# Designing a nanobody against an MmpS family membrane protein

The target was an MmpS family membrane protein from Micromonosporaceae, possibly a single domain of it.

Target sequence: MKRVMATVLIGATVLLSGACGSGDGGKHGEITYEVSGESGATADVTRVLPPEEGGNSSVTFAAQKLPLSQNARISKGTFEVRATASKGAATCRIVVDGKEADKRTGAPGKEVTCKATVAES

Starting nanobody, numbered sequentially along the chain: QVQLVESGGGPVEAGGSLRLSCAASGRTFSIILMAWFRQAPGKEREFLSVLSRSGSFTSIADSVKGRFTMSRDPAKITVYLQMNGLKPEDTAVYYCAALTPNGETFIIGQDGFDDWGQGTQVTVSS

Predicted structure:
Amino acid sequence: MKRVMATVLIGATVLLSGACGSGDGGKHGEITYEVSGESGATADVTRVLPPEEGGNSSVTFAAQKLPLSQNARISKGTFEVRATASKGAATCRIVVDGKEADKRTGAPGKEVTCKATVAES
Amino acid sequence: QVQLVESGGGPVEAGGSLRLSCAASGRTFSIILMAWFRQAPGKEREFLSVLSRSGSFTSIADSVKGRFTMSRDPAKITVYLQMNGLKPEDTAVYYCAALTPNGETFIIGQDGFDDWGQGTQVTVSS
Repeated sequence: MKRVMATVLIGATVLLSGACGSGDGGKHGEITYEVSGESGATADVTRVLPPEEGGNSSVTFAAQKLPLSQNARISKGTFEVRATASKGAATCRIVVDGKEADKRTGAPGKEVTCKATVAES
Repeated sequence: QVQLVESGGGPVEAGGSLRLSCAASGRTFSIILMAWFRQAPGKEREFLSVLSRSGSFTSIADSVKGRFTMSRDPAKITVYLQMNGLKPEDTAVYYCAALTPNGETFIIGQDGFDDWGQGTQVTVSS
């Protein structure tokens, strides 16, 4: 049996908006990780656990078909995704509560990293 | 040192729904990740979904995305797998697994989880 490691924290403030009746469509209170690349590419995608949940640990999902989208409930903490495409460049994107928090495109064959930190104000 | 017990399996007609439960007991305070897997006859164990204690870390396998949803009971160490639109190919033994992070990278599908349940049978008839 094996275990997972590693986490990095970067700060960002998310302004919560909307009441239940605002019609926000289900993205409210969510974080979305996106990874894209060339047609037919796959990627090894690594997600980092939130600091409060084993902060130095990470989980890798190998050979994921692109484009990839994964959602999670927002909590206070750092959210990080890293991706290495099987061919060409990978683009990662983190969307927090419907708003883009990070987007980066790596060099071909290189790992790209996107990060966001959510703090309550 | 952790016991996992799955329940909620059984026979179901195609198109139907089931909700599986996995209750953890023992030294549960260190459990951070819980996951669902399944194993159909003659096939390797297949990863379905993973969820962290807070719910902020989650993933679901493409093969069941849109039909299966993993959730947890915020009051206890219990996770659920809601299975909708069931098909005969979903017939399998469904397993719950738990992991305590130790600072290393865990590779889904390659690394083994720390603890596993005994499994619950789901049989989908046409």

All structures and binding changes described here were predicted by computation, not observed in experiments.

## CDR3 near the target's Ser57

The first design, Pro101Gly/Asn102Phe in the nanobody, ranked worse than the starting sequence. Pro101 had rested against the target's Leu49, and Asn102 had grazed its Ser57. The variant could not be docked reliably, so there were no new contacts to interpret, and neither substitution could be blamed alone.

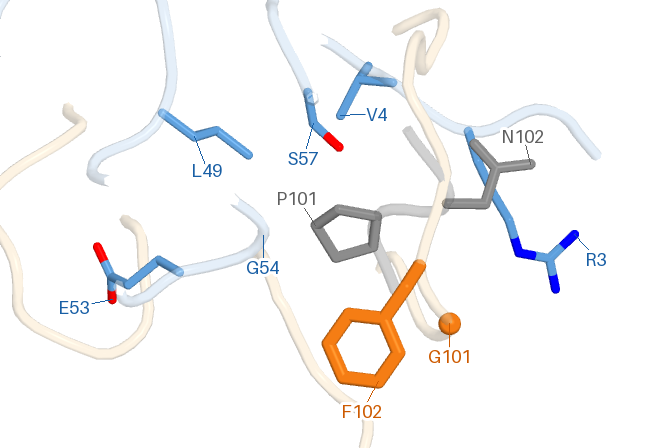
Pro101Gly/Asn102Phe overlaid near the target's Leu49 and Ser57, with old side chains gray, new ones orange and target residues blue. The close-ups each come from a single predicted structure, whose polar contacts are dashed; the text follows the consensus of the predictions, so the two can differ.

Glu104Ser also came out behind in the prediction and gave no trustworthy binding geometry. The glutamate had only brushed the target's Ser57 and Ser58, so its contacts did not explain the loss.

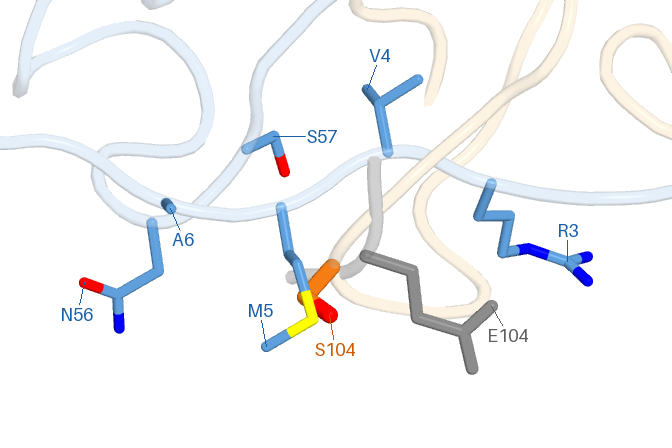
Glu104Ser overlaid near the target's Asn56 and Ser57.

With Ser54Arg/Asn102Gly/Phe106Tyr, the modelled interaction got stronger. Arg54 gave up some of serine's hydrogen bonds but kept a backbone-mediated one to the target's Glu53, and lay against both Glu52 and Glu53. A positive side chain plausibly suited this acidic pair. Tyr106 preserved the main-chain pairing with the target's Ser58 and Thr60 and added contact with Ser57, while Gly102 made no lasting contact. Credit could not be divided, and all three substitutions were carried forward as the parent sequence.

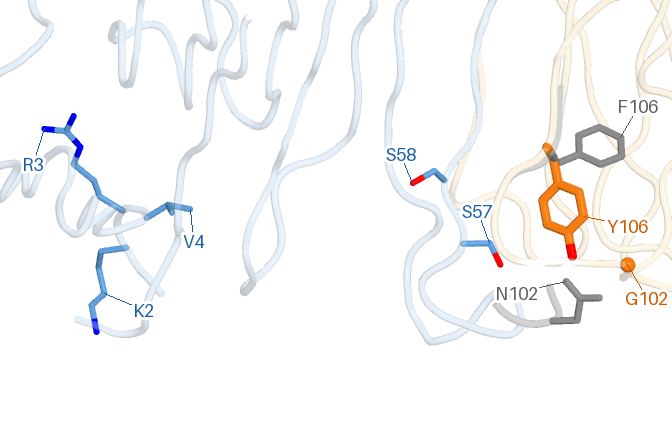
Phe106Tyr and Asn102Gly near the target's Ser57 and Ser58.

## CDR2 around the target's Glu53

Predicted affinity was lower for Ser56Pro/Thr58Asn/Glu104Leu. Ser56 had hydrogen-bonded to the target's Glu53, whereas proline, which has neither a hydroxyl nor a backbone NH, merely leaned on Glu53 and Arg73. The binder's Arg53 also lost its bond to Glu53. Since Asn58 and Leu104 kept their predecessors' backbone bonds, proline was the natural suspect, though it was not tested alone.

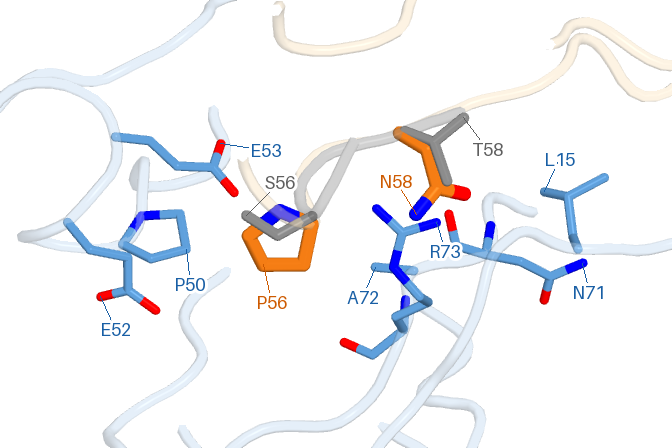
Ser56Pro and Thr58Asn in an overlay with the target's Glu53, Ala72 and Arg73.

Ser56Gly/Gly103Arg ranked better than the parent sequence. Gly56 retained the backbone bond to the target's Glu53 without needing a hydroxyl. Position 103 went from a glancing touch on the target's Ser57 to a backbone hydrogen bond, and the binder's Phe57 reached the target's Val48. A few other contacts lapsed, but the loops may have seated better overall. Both substitutions joined the parent sequence.

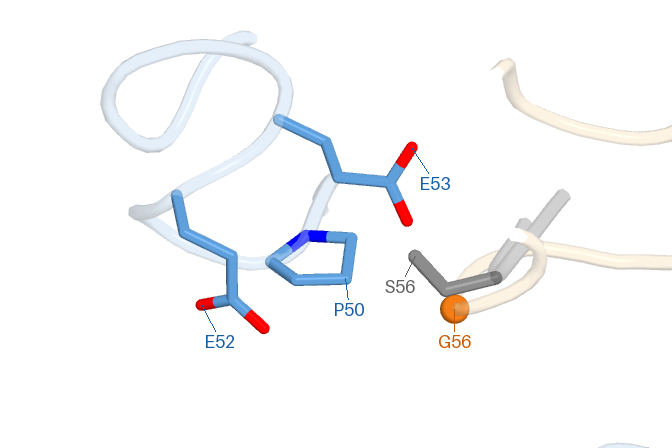
Ser56Gly beside the target's Pro50, Glu52 and Glu53.

## CDR2 and the surface around Leu49 and Phe61

Phe57Tyr/Tyr106Leu/Ile107Tyr came out far behind in the prediction. The binder's Phe57 had nestled among the target's Arg47, Val48, Leu49, Pro50, Val59 and Phe61. In a shifted complex, Tyr57 hydrogen-bonded to Arg47 and met Leu49, Ile74 and Phe79. Leu106 lost the main-chain pairing with the target's Ser58 and Thr60, and Tyr107 only skimmed Thr60, where isoleucine had sat snugly. New hydrogen bonds formed elsewhere but evidently did not compensate.

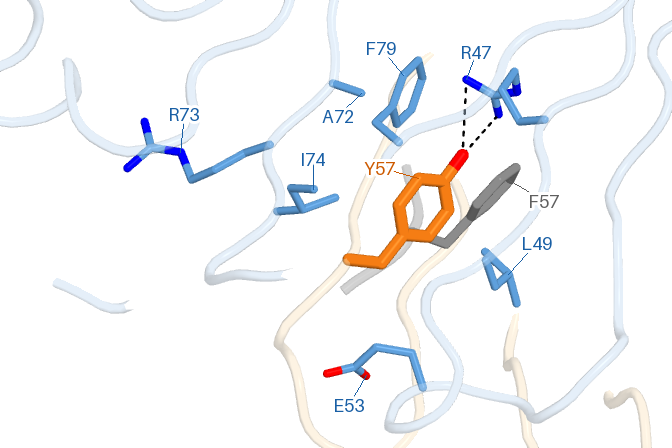
Phe57Tyr with the target's Arg47, Leu49, Ile74 and Phe79.

Phe57Leu alone made the modelled interaction much weaker. Leucine still reached the target's Arg47, Leu49 and Val59, but not Val48, Pro50 or Phe61. The binder's framework Phe47 also lost contact with Phe61. Hydrophobicity alone therefore seemed insufficient: this site probably needed the breadth of a flat aromatic ring.

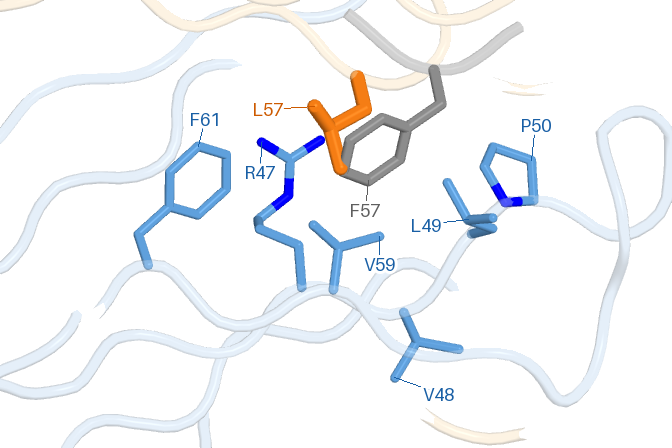
Phe57Leu among the target's Arg47, Val48, Leu49, Pro50, Val59 and Phe61.

Gly55Tyr ranked far worse, and no dependable complex emerged. Glycine had made only faint contact with the target's Glu53 and Arg73. It can, however, fit tight spaces and adopt backbone angles unfavorable to other residues, and either property might have mattered in this turn.

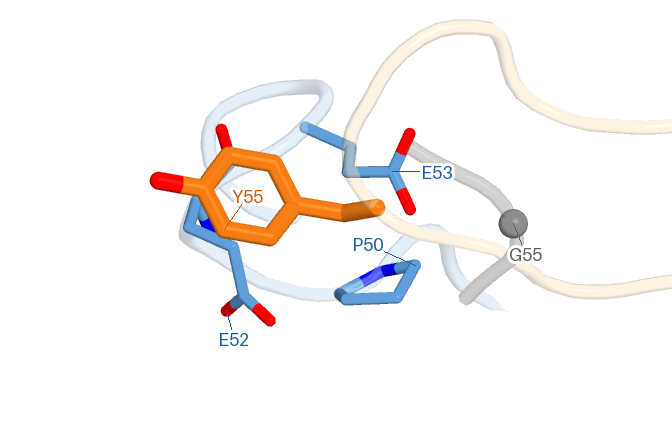
Gly55Tyr overlaid beside the target's Pro50, Glu52 and Glu53.

## CDR3 and the strand from Ser58 to Phe61

For Glu104Ser/Ile107Thr, predicted affinity was much lower. Ser104 kept the main-chain bond to the target's Ser58, but the smaller, more polar Thr107 only grazed Thr60, which isoleucine had covered. The binder's Ile108 also lost its packing against Thr60, and Tyr106 left the target's Leu49. Thinner nonpolar contact was a plausible cause, although Glu104Ser had already been unfavorable alone in an earlier sequence.

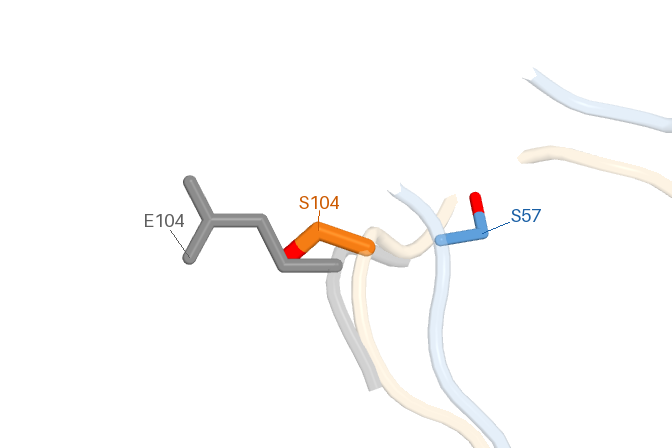
Glu104Ser near the target's Ser57.

Pro101Arg came out ahead in the prediction and was kept in the parent sequence. Neither the proline, by this stage, nor the arginine touched the target persistently. The one contact gained was between the binder's Ile32 and the target's Leu49. The benefit may have arisen indirectly through loop shape or charge, but the contacts did not settle this.

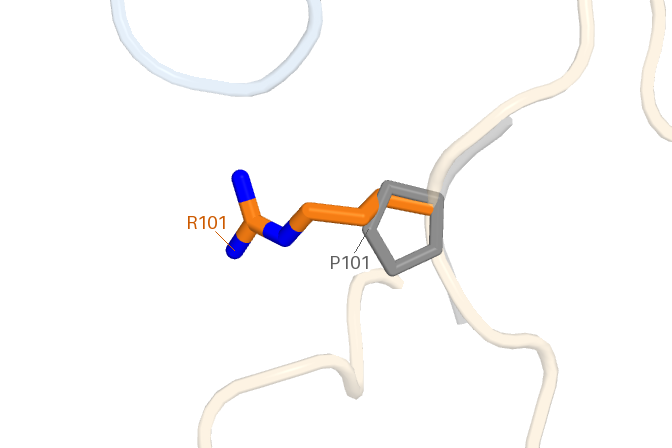
Pro101Arg, with no target residue close enough to be drawn.

Arg53Tyr/Glu104Asp/Tyr106Phe ranked far worse. In the parent sequence, Arg53 had made a backbone bond to the target's Glu53, Glu104 had paired with Ser58, and Tyr106 had lain along the same strand while touching Leu49. The variant's placement was too uncertain to show which interactions survived. Phe106 had supported strand pairing in the starting nanobody, which cast some suspicion on the other two substitutions.

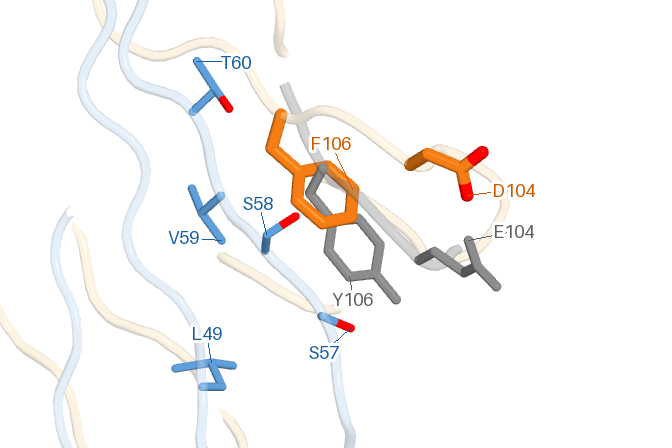
Tyr106Phe and Glu104Asp with the target's Leu49 and Ser57 through Thr60.

## The CDR2 turn and its neighbors

The modelled interaction got much weaker with Arg54Tyr/Gly55Asn, and the binding geometry was unresolved. Arg54 had both bonded to and rested against the target's Glu53, with Gly55 at the fringe of that contact. The design removed a positive charge beside an acidic patch and replaced the turn's glycine, either of which could have been costly.

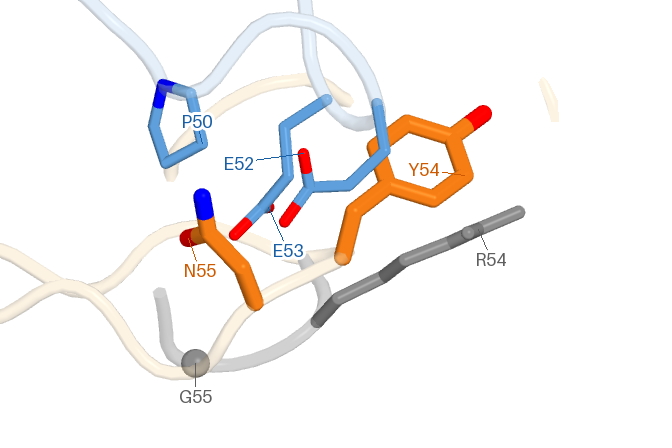
Arg54Tyr/Gly55Asn overlaid near the target's Pro50, Glu52 and Glu53.

Leu33Ile/Thr58His ranked about level with the parent sequence and was not adopted. Ile33, like leucine, lightly touched the target's Leu49 and Val59. His58 kept the backbone bond to the target's Arg47 and added contact with Ala72. That bond had now persisted with threonine, asparagine and histidine, suggesting little dependence on the side chain.

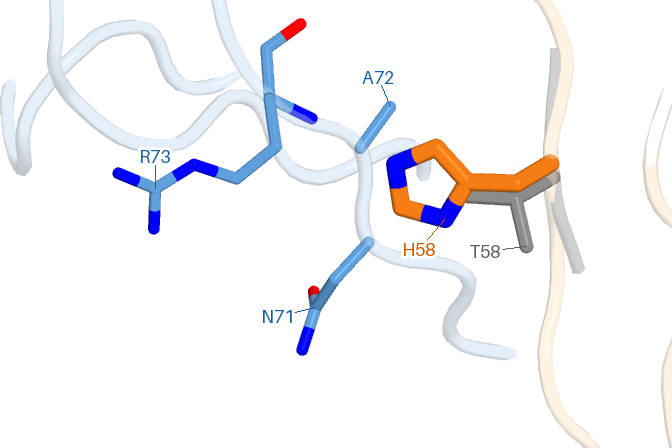
Thr58His beside the target's Asn71, Ala72 and Arg73.

Gly55Met fell far behind in the prediction. Methionine actually gained a backbone hydrogen bond to the target's Glu53, which glycine had only brushed, while the binder's Ile107 lost contact with the target's Thr60. Together with the tyrosine and asparagine designs, this suggested that a side chain here strained or crowded the turn, at a cost that an extra bond could not repay.

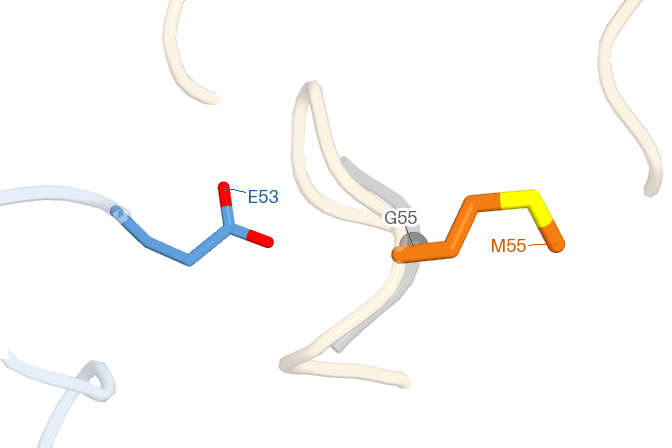
Gly55Met next to the target's Glu53.

Ser52Phe/Gly56Ile had much lower predicted affinity and could not be placed with any certainty. Both original residues had hydrogen-bonded to the target's Glu53, Ser52 through its side chain and Gly56 through a backbone bond. Bulky nonpolar groups probably made poor neighbors for a carboxylate that had been held by small residues.

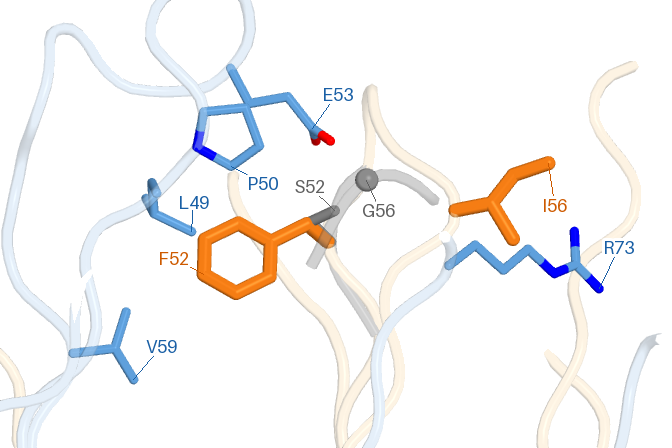
Gly56Ile and Ser52Phe overlaid near the target's Leu49, Pro50 and Glu53.

## CDR1 and CDR3 near Leu49

Ile32Pro/Thr100Arg ranked worse. Proline gave up the hydrophobic contact that Ile32 had made with the target's Leu49, and position 100 formed no stable contact as either threonine or arginine. The lost packing offered a simple explanation, though an indirect effect of Arg100 remained possible.

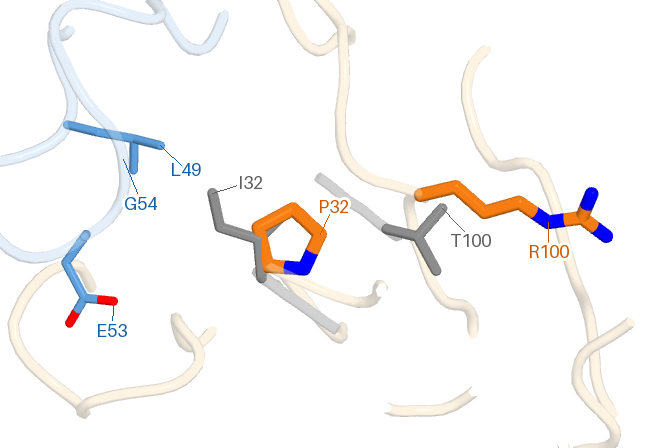
Ile32Pro/Thr100Arg near the target's Leu49, Glu53 and Gly54.

With Ile32Phe/Arg103Leu/Ile108Lys, the modelled interaction got far weaker and the nanobody shifted on the target. Phe32 touched the target's Val59 as well as Leu49, and Leu103 kept the backbone bond to Ser57 while adding one to Ser58. Lys108, however, abandoned isoleucine's contacts with the target's Val59 and Phe61 for Ala62, and its main-chain bond to Thr60 passed to the binder's Ile107. The binder's Phe47 and Val50 also left Phe61. Introducing a charge into this hydrophobic cluster was the likeliest cause, but it was not isolated.

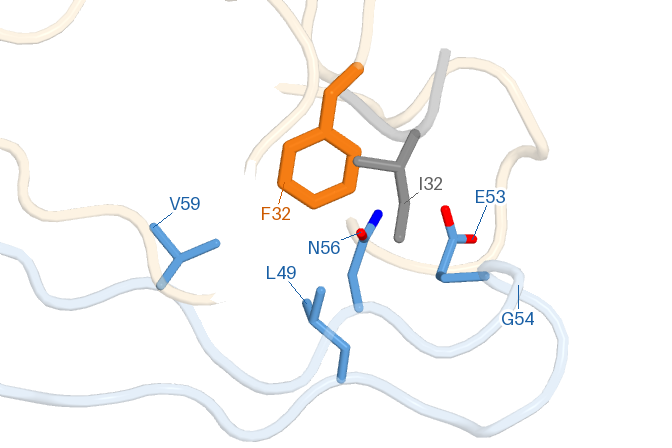
Ile32Phe with the target's Leu49, Glu53 and Val59.

## The interface as a whole

The best design carried Ser54Arg/Ser56Gly/Pro101Arg/Asn102Gly/Gly103Arg/Phe106Tyr. It ranked far better than the starting nanobody, and its interface was predicted with confidence.

Its sequence: QVQLVESGGGPVEAGGSLRLSCAASGRTFSIILMAWFRQAPGKEREFLSVLSRRGGFTSIADSVKGRFTMSRDPAKITVYLQMNGLKPEDTAVYYCAALTRGRETYIIGQDGFDDWGQGTQVTVSS

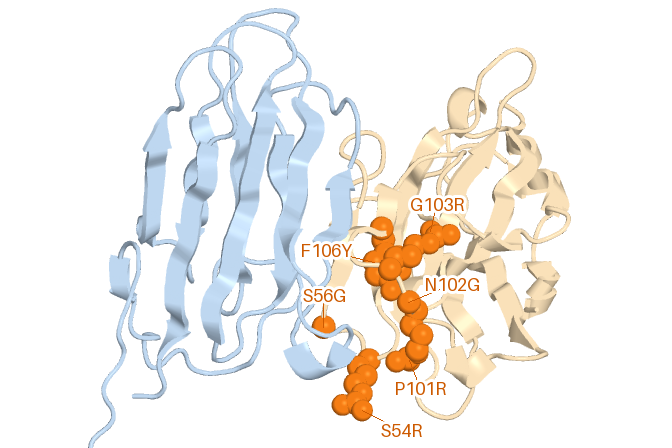
The whole final complex, with the target pale blue, the binder pale orange and side chains that differ from the start as orange spheres.

The predictions favored a binder that covered the target's hydrophobic surface around Leu49, Val59 and Phe61. Phenylalanine at binder position 57 was the best-supported requirement, with nonpolar Ile32, Phe47, Val50 and Ile108 around it. Alongside, the binder's Glu104, Tyr106 and Ile108 paired through their main chains with the target's Ser58 and Thr60. Here the preferred designs kept glutamate at 104, an aromatic residue at 106 and isoleucine at 107 and 108.

At the target's acidic Glu52 and Glu53, the predictions favored a compact, hydrogen-bonding CDR2 turn, with Ser52, arginines at 53 and 54, and glycines at 55 and 56. Arginine also helped at binder position 101, for unclear reasons, and featured at 103 in an improving pair.

The changes to avoid, by these predictions, were replacing the binder's Gly55, shrinking Phe57 or swapping Glu104 for serine. Less certainly, because they were tested only in combinations, so were bulky nonpolar residues or proline around the target's Glu53 and polar or charged residues at binder positions 107 and 108.